# Mutating a minibinder against a MarR-family regulator

The surface covered by the binder was built mostly of helices, with a few loop residues, and mixed hydrophobic side chains with polar and charged ones. It belonged to a MarR-family transcriptional regulator from Pseudomonadota.

Target sequence: MTLTPNARKWQDSDARARTLRELVEMSMESKLAADALVALRQIIRATDMDGRQLAKQTGLTTSQLVVMQLLKRSPGLTITKLAERVSLRQATVTALIDKLESRSLVQRKRSDLDRRRVELYLTEEGSAMIEAAPTILQERFIVQFDQLEDWEQSFILAALQRVASMLDAGELDASPVLSVGALDRTEKHQPH

The starting design was a helical minibinder of 64 residues.

Starting sequence: DDDDDDFSERFQRGSDAFVLRYDETGDFDSARRAFLEEAGLDPDSPEAELFLLVFILKFFFLNV

Predicted complex (target, then binder):
Amino acid sequence: MTLTPNARKWQDSDARARTLRELVEMSMESKLAADALVALRQIIRATDMDGRQLAKQTGLTTSQLVVMQLLKRSPGLTITKLAERVSLRQATVTALIDKLESRSLVQRKRSDLDRRRVELYLTEEGSAMIEAAPTILQERFIVQFDQLEDWEQSFILAALQRVASMLDAGELDASPVLSVGALDRTEKHQPH
Amino acid sequence: DDDDDDFSERFQRGSDAFVLRYDETGDFDSARRAFLEEAGLDPDSPEAELFLLVFILKFFFLNV
């Protein structure tokens, strides 16, 4: 019974999954780590629910709104550049753009410098939708955040920046095991 | 080379699948399942939930 190609591929993939599962299970057994994960899920869920409310107001999915917000900040992106920004494949971005264009919220324009380059812009209607959406989200956050004491504002900002940095650590070549282990230690706490 | 390149590609495929399914259905649970299937993650495992949280936070929260 020789399972050479399938067994090796399956076993190698399973080994990395097993190691990550063990580390996540250790984190879930820690009361502080479990509470931190609950807090992260609450933040993500609140953000998702706010995005769903904005989508109801605009008739767009949250994914389409993300793309439109990027075009508002960076008019003239190509499909290639936009796909790079959101870390999605061009076909995925093209599908989103096609739906937005069919609703006259985004327009494709050929570049004056290279007629083969197609640049993406919000239309007036698209801009109006995005201006309404970002104002609502930003206004609620600013109102609540401004009511906090200076030390609390600084603490929350530092915590959010640290969490964002921890989540970006996954772009390293190191396995998830090493990334999670490093979270329990400061980067220079134990020199080699 | 390392399996990390293959894993990053699987994570990207999951991200694409999430976005497309969410755009088609407006259903978070359906998009969650599409992500996990394309990333090759066991939906009942703890690591599946962590990777999904990473994707959701990066795409929806940190882009805003």

All structures here were computer models, and every binding outcome was a prediction drawn from them, with nothing measured. Each step mutated the working design, meaning the best binder so far, and was judged against it.

## Step 1: p.Phe28Ser

Phe28, in the binder's second helix, lay against target Asp48. Predicted affinity following p.Phe28Ser was maintained. The pose shifted and the serine hydrogen-bonded to Asp48, so a polar contact may have compensated for the lost ring. The starting sequence remained the working design.

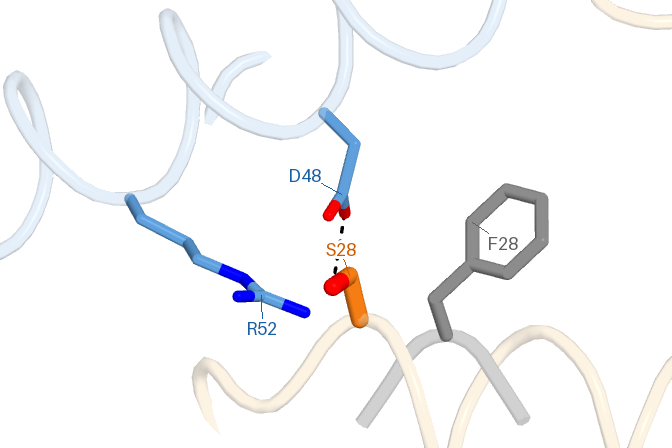
Binder p.Phe28Ser near target Asp48 and Arg52, with the old side chain gray, the new one orange and the target's residues blue. Only one of the repeated predictions is pictured each time, with dashes for its possible hydrogen bonds; the text follows the consensus of the predictions, so the two can differ.

## Step 2: p.Arg13Gln

Arg13, in the binder's first helix, only grazed target Arg89. With p.Arg13Gln in place, the modelled binder plausibly bound about as well as before. The pose moved, and glutamine found no lasting contact. Removing a positive charge near Arg89 apparently mattered little at such a marginal position, and the mutation was not kept.

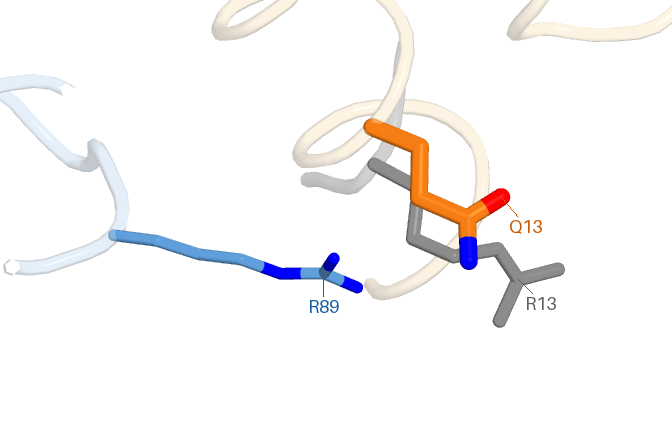
Binder p.Arg13Gln with target Arg89.

## Step 3: p.Leu62Met

Leu62, in the binder's third helix, had no stable contact with the target. Swapped into the working design, p.Leu62Met did not appreciably alter predicted binding. Although the pose shifted, methionine was equally unengaged, which probably explained the result. The working design was unchanged.

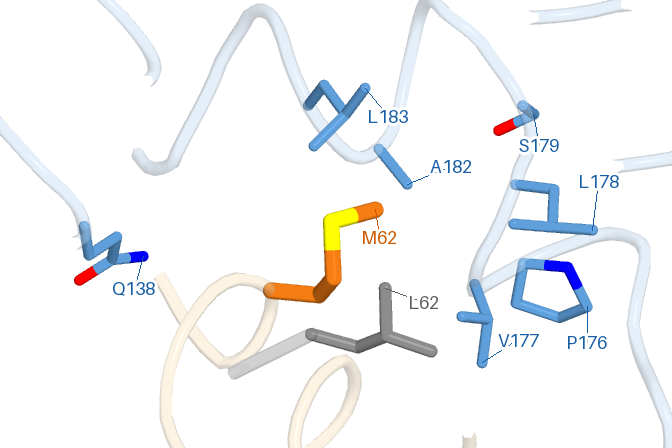
Binder p.Leu62Met with target Gln138, Pro176, Val177, Leu178 and their neighbours.

## Step 4: p.Ser45Leu

Ser45, in the loop before the binder's third helix, did not steadily touch the target. According to the structural model, p.Ser45Leu left binding essentially unaffected. The pose changed, but leucine also stayed clear of the target, so its hydrophobic bulk presumably had nothing to cover. Serine was retained.

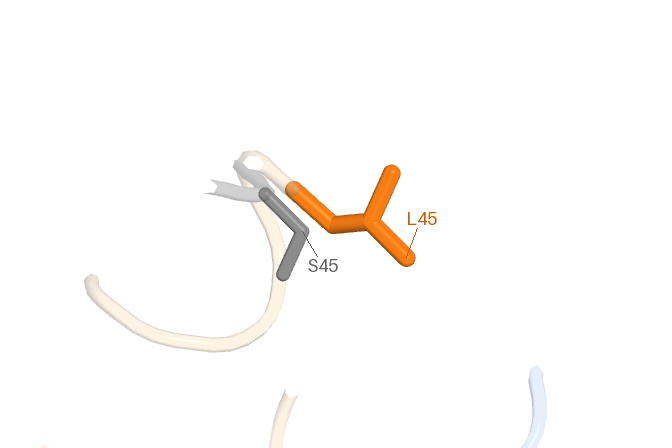
Binder p.Ser45Leu, with the old binder laid onto the new pose and no target residue close enough to draw.

## Step 5: p.Asp23Asn

Asp23, in the binder's first helix, hydrogen-bonded to target Thr61 and Gln64, rested against Gln64, Leu96 and Lys99, and formed a salt bridge with Lys99. Predicted affinity increased following p.Asp23Asn.

In a shifted pose, asparagine kept the Gln64 hydrogen bond and the contacts with Leu96 and Lys99. It gave up the salt bridge and the Thr61 bond but gained a hydrogen bond to the backbone of target Ala95. An amide can donate hydrogen bonds, which a charged carboxylate cannot, and it costs less to bury beside a leucine. Either property may have outweighed the lost salt bridge. This variant became the working design.

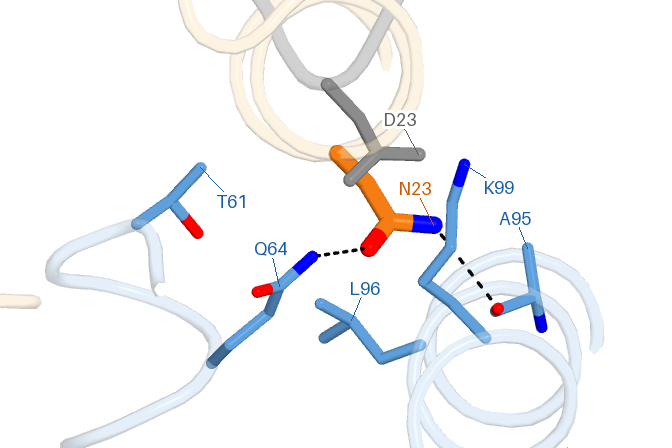
Binder p.Asp23Asn among target Thr61, Gln64, Ala95, Leu96 and Lys99.

## Step 6: p.Asn63Phe and p.Val64Arg

At the binder's C-terminal tail, Asn63 leaned on target Val86, while Val64 brushed Leu70, Arg73 and Gln138. With p.Asn63Phe and p.Val64Arg in place, predicted binding was much the same.

Phenylalanine spread across target Val66, Leu70, Arg85 and Val86, but the new arginine put a positive charge close to target Arg73. Extra packing and repulsion may have cancelled, or the tail may simply have mattered little. Neither mutation was carried forward.

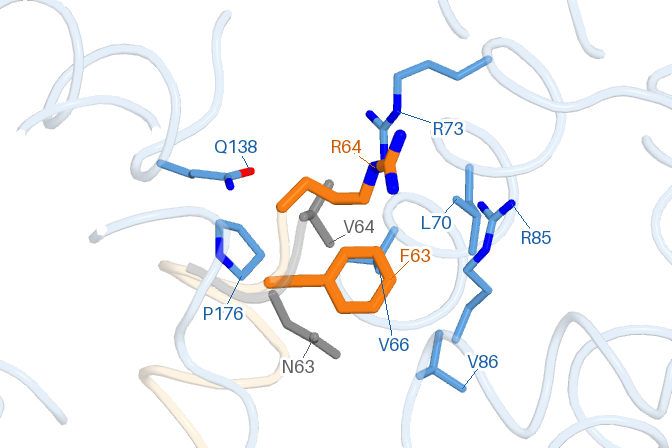
Binder p.Asn63Phe and p.Val64Arg near target Val66, Leu70, Arg73, Arg85 and Val86.

## Step 7: p.Asp16Tyr

Asp16, in the binder's first helix, formed a salt bridge with target Arg89 and hydrogen-bonded to both the Arg89 backbone and Thr92. Introduced into the working design, p.Asp16Tyr severely impaired predicted binding.

The variant could not be placed reliably on the target, so its contacts were unknown. A small carboxylate probably suited this site because it could satisfy a positive charge and nearby hydrogen-bond donors together, which a bulky, neutral ring could not. Aspartate stayed.

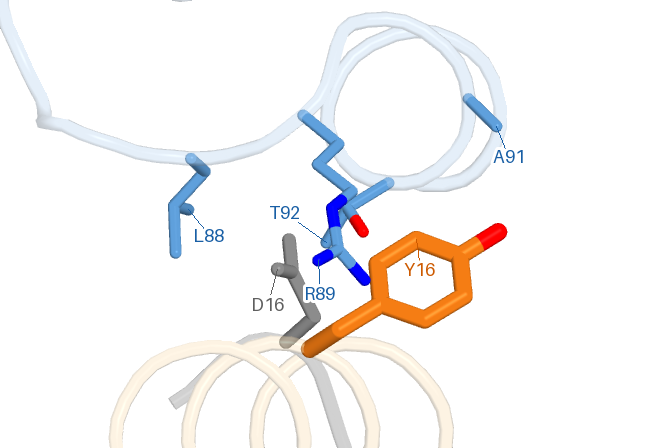
Binder p.Asp16Tyr, laid onto the earlier design's pose, beside target Leu88, Arg89, Ala91 and Thr92.

## Step 8: p.Glu49Leu and p.Leu62Met

In the binder's third helix, Glu49 lay along target Arg41 and formed a salt bridge with it, while Leu62 still lacked a steady partner. According to the structural model, p.Glu49Leu with p.Leu62Met increased binding.

Leu49 nestled against target Leu37, Leu40 and Arg41, whereas Met62 merely skimmed Gln138. Covering hydrophobic surface may have been worth more than an ion pair that competed with water. Since p.Leu62Met alone had been neutral in step 3, Leu49 was the likelier contributor, although it was never tested alone. Both mutations joined Asn23 in the working design.

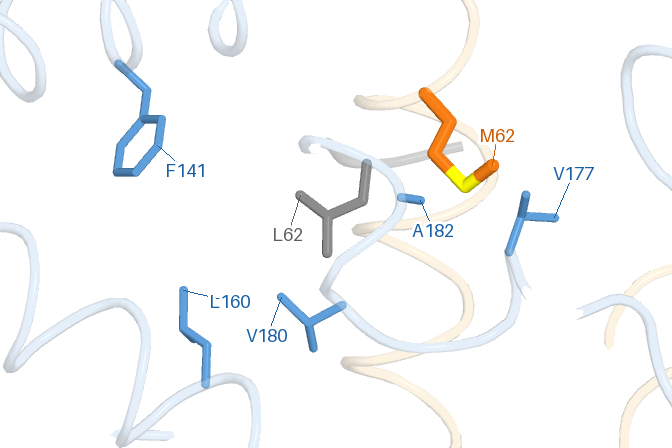
Binder p.Leu62Met with target Phe141, Leu160, Val177, Val180 and Ala182.

## Step 9: p.Phe51Trp and p.Val64Gln

Phe51, in the binder's third helix, rested on target Leu167. Binder Val64 touched target Gln138 and hydrogen-bonded through its backbone to Arg73. Predicted affinity decreased following p.Phe51Trp and p.Val64Gln.

Tryptophan still met Leu167, but glutamine had only glancing contact with target Leu70, Arg73 and Arg85. Binder Asp29 also moved away from the like-charged target Asp48, which should if anything have helped. The looser tail might have contributed to the decline, but the two mutations could not be separated here. Both were discarded.

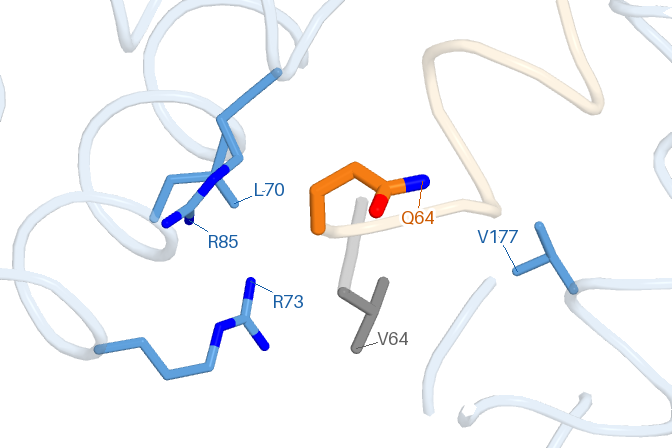
Binder p.Val64Gln near target Leu70, Arg73, Arg85 and Val177, with the old binder laid onto the new pose.

## Step 10: p.Asn23Thr and p.Pro46Asp

Binder Asn23 hydrogen-bonded to target Gln64 and the Ala95 backbone and touched Leu96 and Lys99. Pro46, at the start of the binder's third helix, sat against target Leu37. With p.Asn23Thr and p.Pro46Asp in place, the modelled binder plausibly bound worse.

Threonine kept only the Lys99 contact, and binder Val19 lost touch with target Leu96. Asp46 still met Leu37. Threonine was perhaps too short to bridge the amide's partners, though a charge beside Leu37 could also have been costly. The pair was dropped.

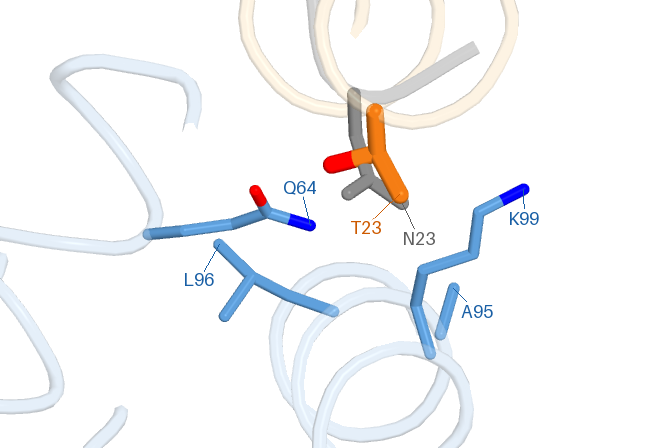
Binder p.Asn23Thr with target Gln64, Ala95, Leu96 and Lys99.

## Step 11: p.Phe51Trp and p.Val54Ala

Phe51 and Val54, a turn apart in the binder's third helix, both contacted target Leu167, and Val54 also reached Ala164. Swapped into the working design, p.Phe51Trp and p.Val54Ala impaired predicted binding.

Tryptophan made no steady contact, alanine reached only Leu167, and binder Phe60 left target Thr47. Enlarging one side chain while shrinking its neighbour seemed to spoil the fit to this hydrophobic patch. Neither mutation was kept.

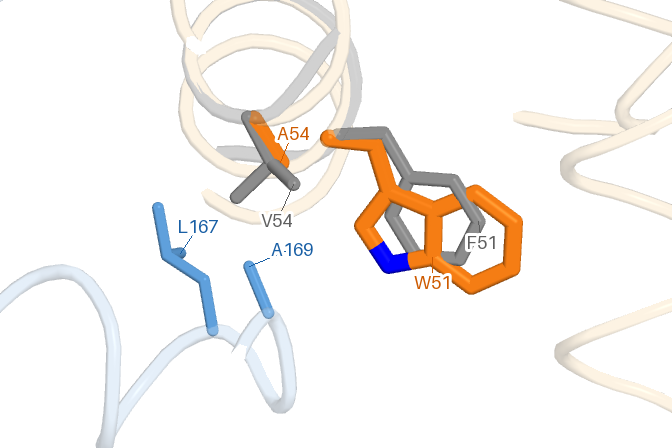
Binder p.Val54Ala and p.Phe51Trp near target Leu167 and Ala169, with the old binder laid onto the new pose.

## Step 12: p.Phe7Pro and p.Val64Gln

Phe7, early in the binder's first helix, lay on target Leu167 and Leu172, and binder Val64 met target Arg73 and Gln138. According to the structural model, p.Phe7Pro with p.Val64Gln left binding about the same.

Proline had no lasting contact, suggesting that the ring's packing was dispensable here. This time Gln64 preserved the backbone hydrogen bond to Arg73, an interaction that needs no particular side chain. The working design was unchanged.

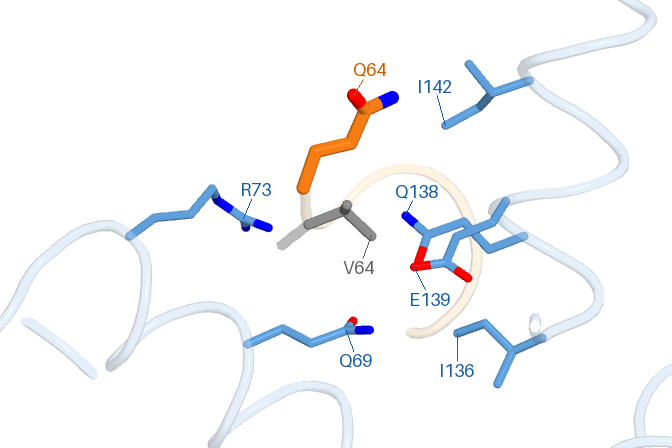
Binder p.Val64Gln with target Gln69, Arg73, Gln138 and their neighbours.

## Step 13: p.Phe51Trp

Binder Phe51, which rested on target Leu167, was now mutated alone. Predicted affinity following p.Phe51Trp was maintained. Tryptophan kept the Leu167 contact, although binder Phe60 and Phe61 parted from target Thr47 and Phe141, respectively.

The larger ring was tolerated but not adopted. The decline in step 11 therefore pointed to p.Val54Ala, at least alongside tryptophan. The decline in step 9 may have required both mutations, since each had also appeared in a neutral variant.

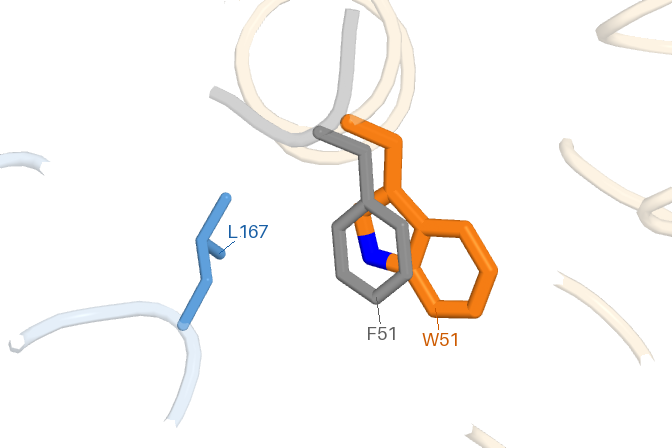
Binder p.Phe51Trp beside target Leu167.

## Step 14: p.Phe11Lys and p.Leu49Ala

Phe11, in the binder's first helix, had no stable target contact, while binder Leu49 covered target Leu37, Leu40 and Arg41. With p.Phe11Lys and p.Leu49Ala in place, the binder was predicted to bind less well.

The pose shifted, leaving lysine just brushing target Leu167, Gly170 and Glu171, and alanine scarcely reaching Arg41 and Ile44. Binder Phe7 also lost target Leu167, and Val54 lost Ala164. This fitted a need for hydrophobic bulk at position 49, but the lysine may have shared responsibility. Both mutations were set aside.

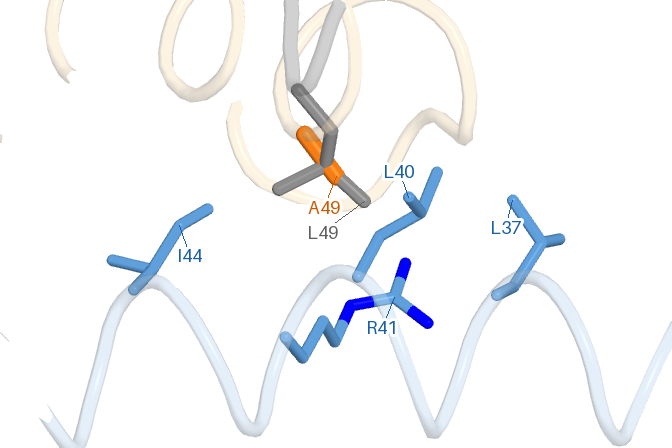
Binder p.Leu49Ala with target Leu37, Leu40, Arg41 and Ile44.

## Step 15: p.Val19Met and p.Lys58Ser

Val19, in the binder's first helix, fitted against target Leu88, Thr92 and Leu96. Lys58, in the third helix, lightly touched target Ser87 and Val177. Placed in the working design, p.Val19Met and p.Lys58Ser sharply impaired predicted binding.

Methionine kept both leucines but traded Thr92 for target Ser63, and Ser58 settled on Val177. Binder Tyr22 also met Ser63, while Val54 lost target Ala164. The longer methionine may have disturbed a snug site, but these modest changes did not explain so large a drop, and neither mutation was isolated. The pair was rejected.

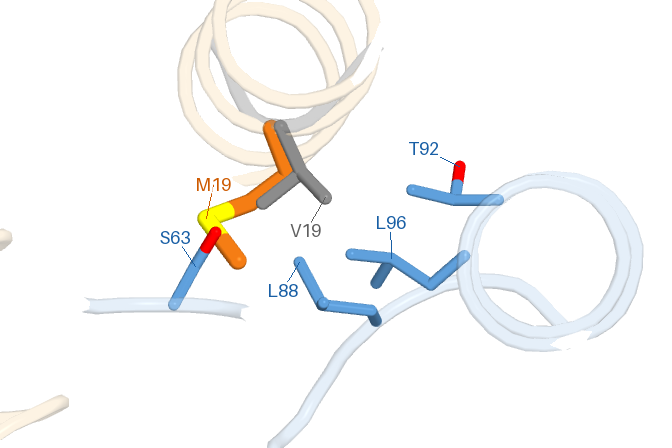
Binder p.Val19Met among target Ser63, Leu88, Thr92 and Leu96.

## Step 16: p.Arg13Tyr and p.Val19Asn

In the binder's first helix, Arg13 skimmed target Arg89, and Val19 sat against Leu88, Thr92 and Leu96. According to the structural model, p.Arg13Tyr with p.Val19Asn decreased binding.

Tyrosine lay against Arg89. Asparagine hydrogen-bonded to target Ser63 and kept Leu88, but lost Thr92 and Leu96. A polar amide probably suited this largely hydrophobic site poorly, although the tyrosine's effect was not separated. Neither mutation was retained.

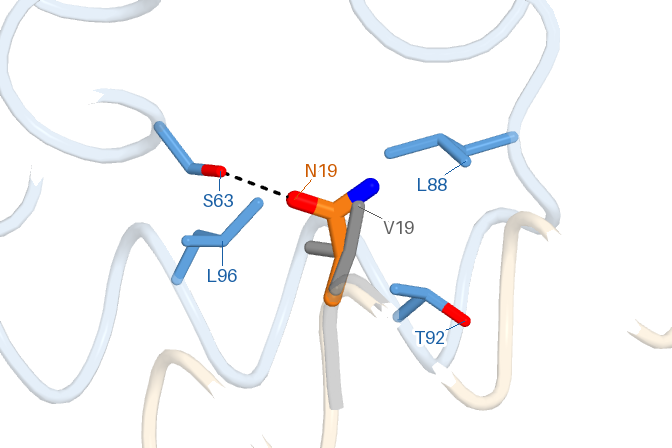
Binder p.Val19Asn among target Ser63, Leu88, Thr92 and Leu96.

## The best design and what the target wanted

The best design came from step 8 and carried p.Asp23Asn, p.Glu49Leu and p.Leu62Met. It was predicted to bind far better than the starting design, with a confidently modelled interface.

Final sequence: DDDDDDFSERFQRGSDAFVLRYNETGDFDSARRAFLEEAGLDPDSPEALLFLLVFILKFFFMNV

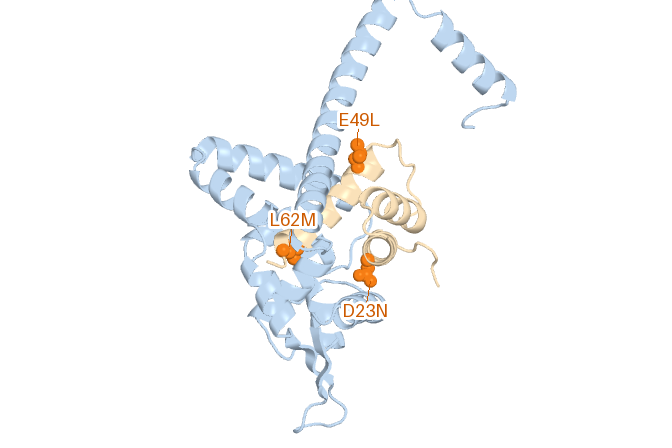
The whole final complex, with the target pale blue, the binder pale orange and the side chains that differ from the start as orange spheres.

On the binder's first helix, the predictions favored aspartate at position 16, facing target Arg89 and Thr92, and a neutral amide at 23, reaching Gln64 and the Ala95 backbone. Between them, compact valine appeared to suit position 19, against Leu88, Thr92 and Leu96, although its replacements were tested only in pairs.

On the third helix, they favored hydrophobic side chains: leucine at 49 for target Leu37 and Leu40, valine at 54 for Ala164 and Leu167, and an aromatic ring at 51 for Leu167. Binder Leu50, Leu52, Leu53, Ile56, Phe59, Phe60 and Phe61 extended this nonpolar face in the model but were never varied.

The predictions argued against a bulky, neutral ring at binder position 16 and, less directly, against longer or polar residues at 19, threonine at 23 and alanine at 49 or 54. Single mutations at 13, 28, 45 and 62 made little difference. Salt bridges had to be judged individually, since the one to target Arg89 appeared worth keeping, while those to Lys99 and Arg41 were given up as predicted binding improved.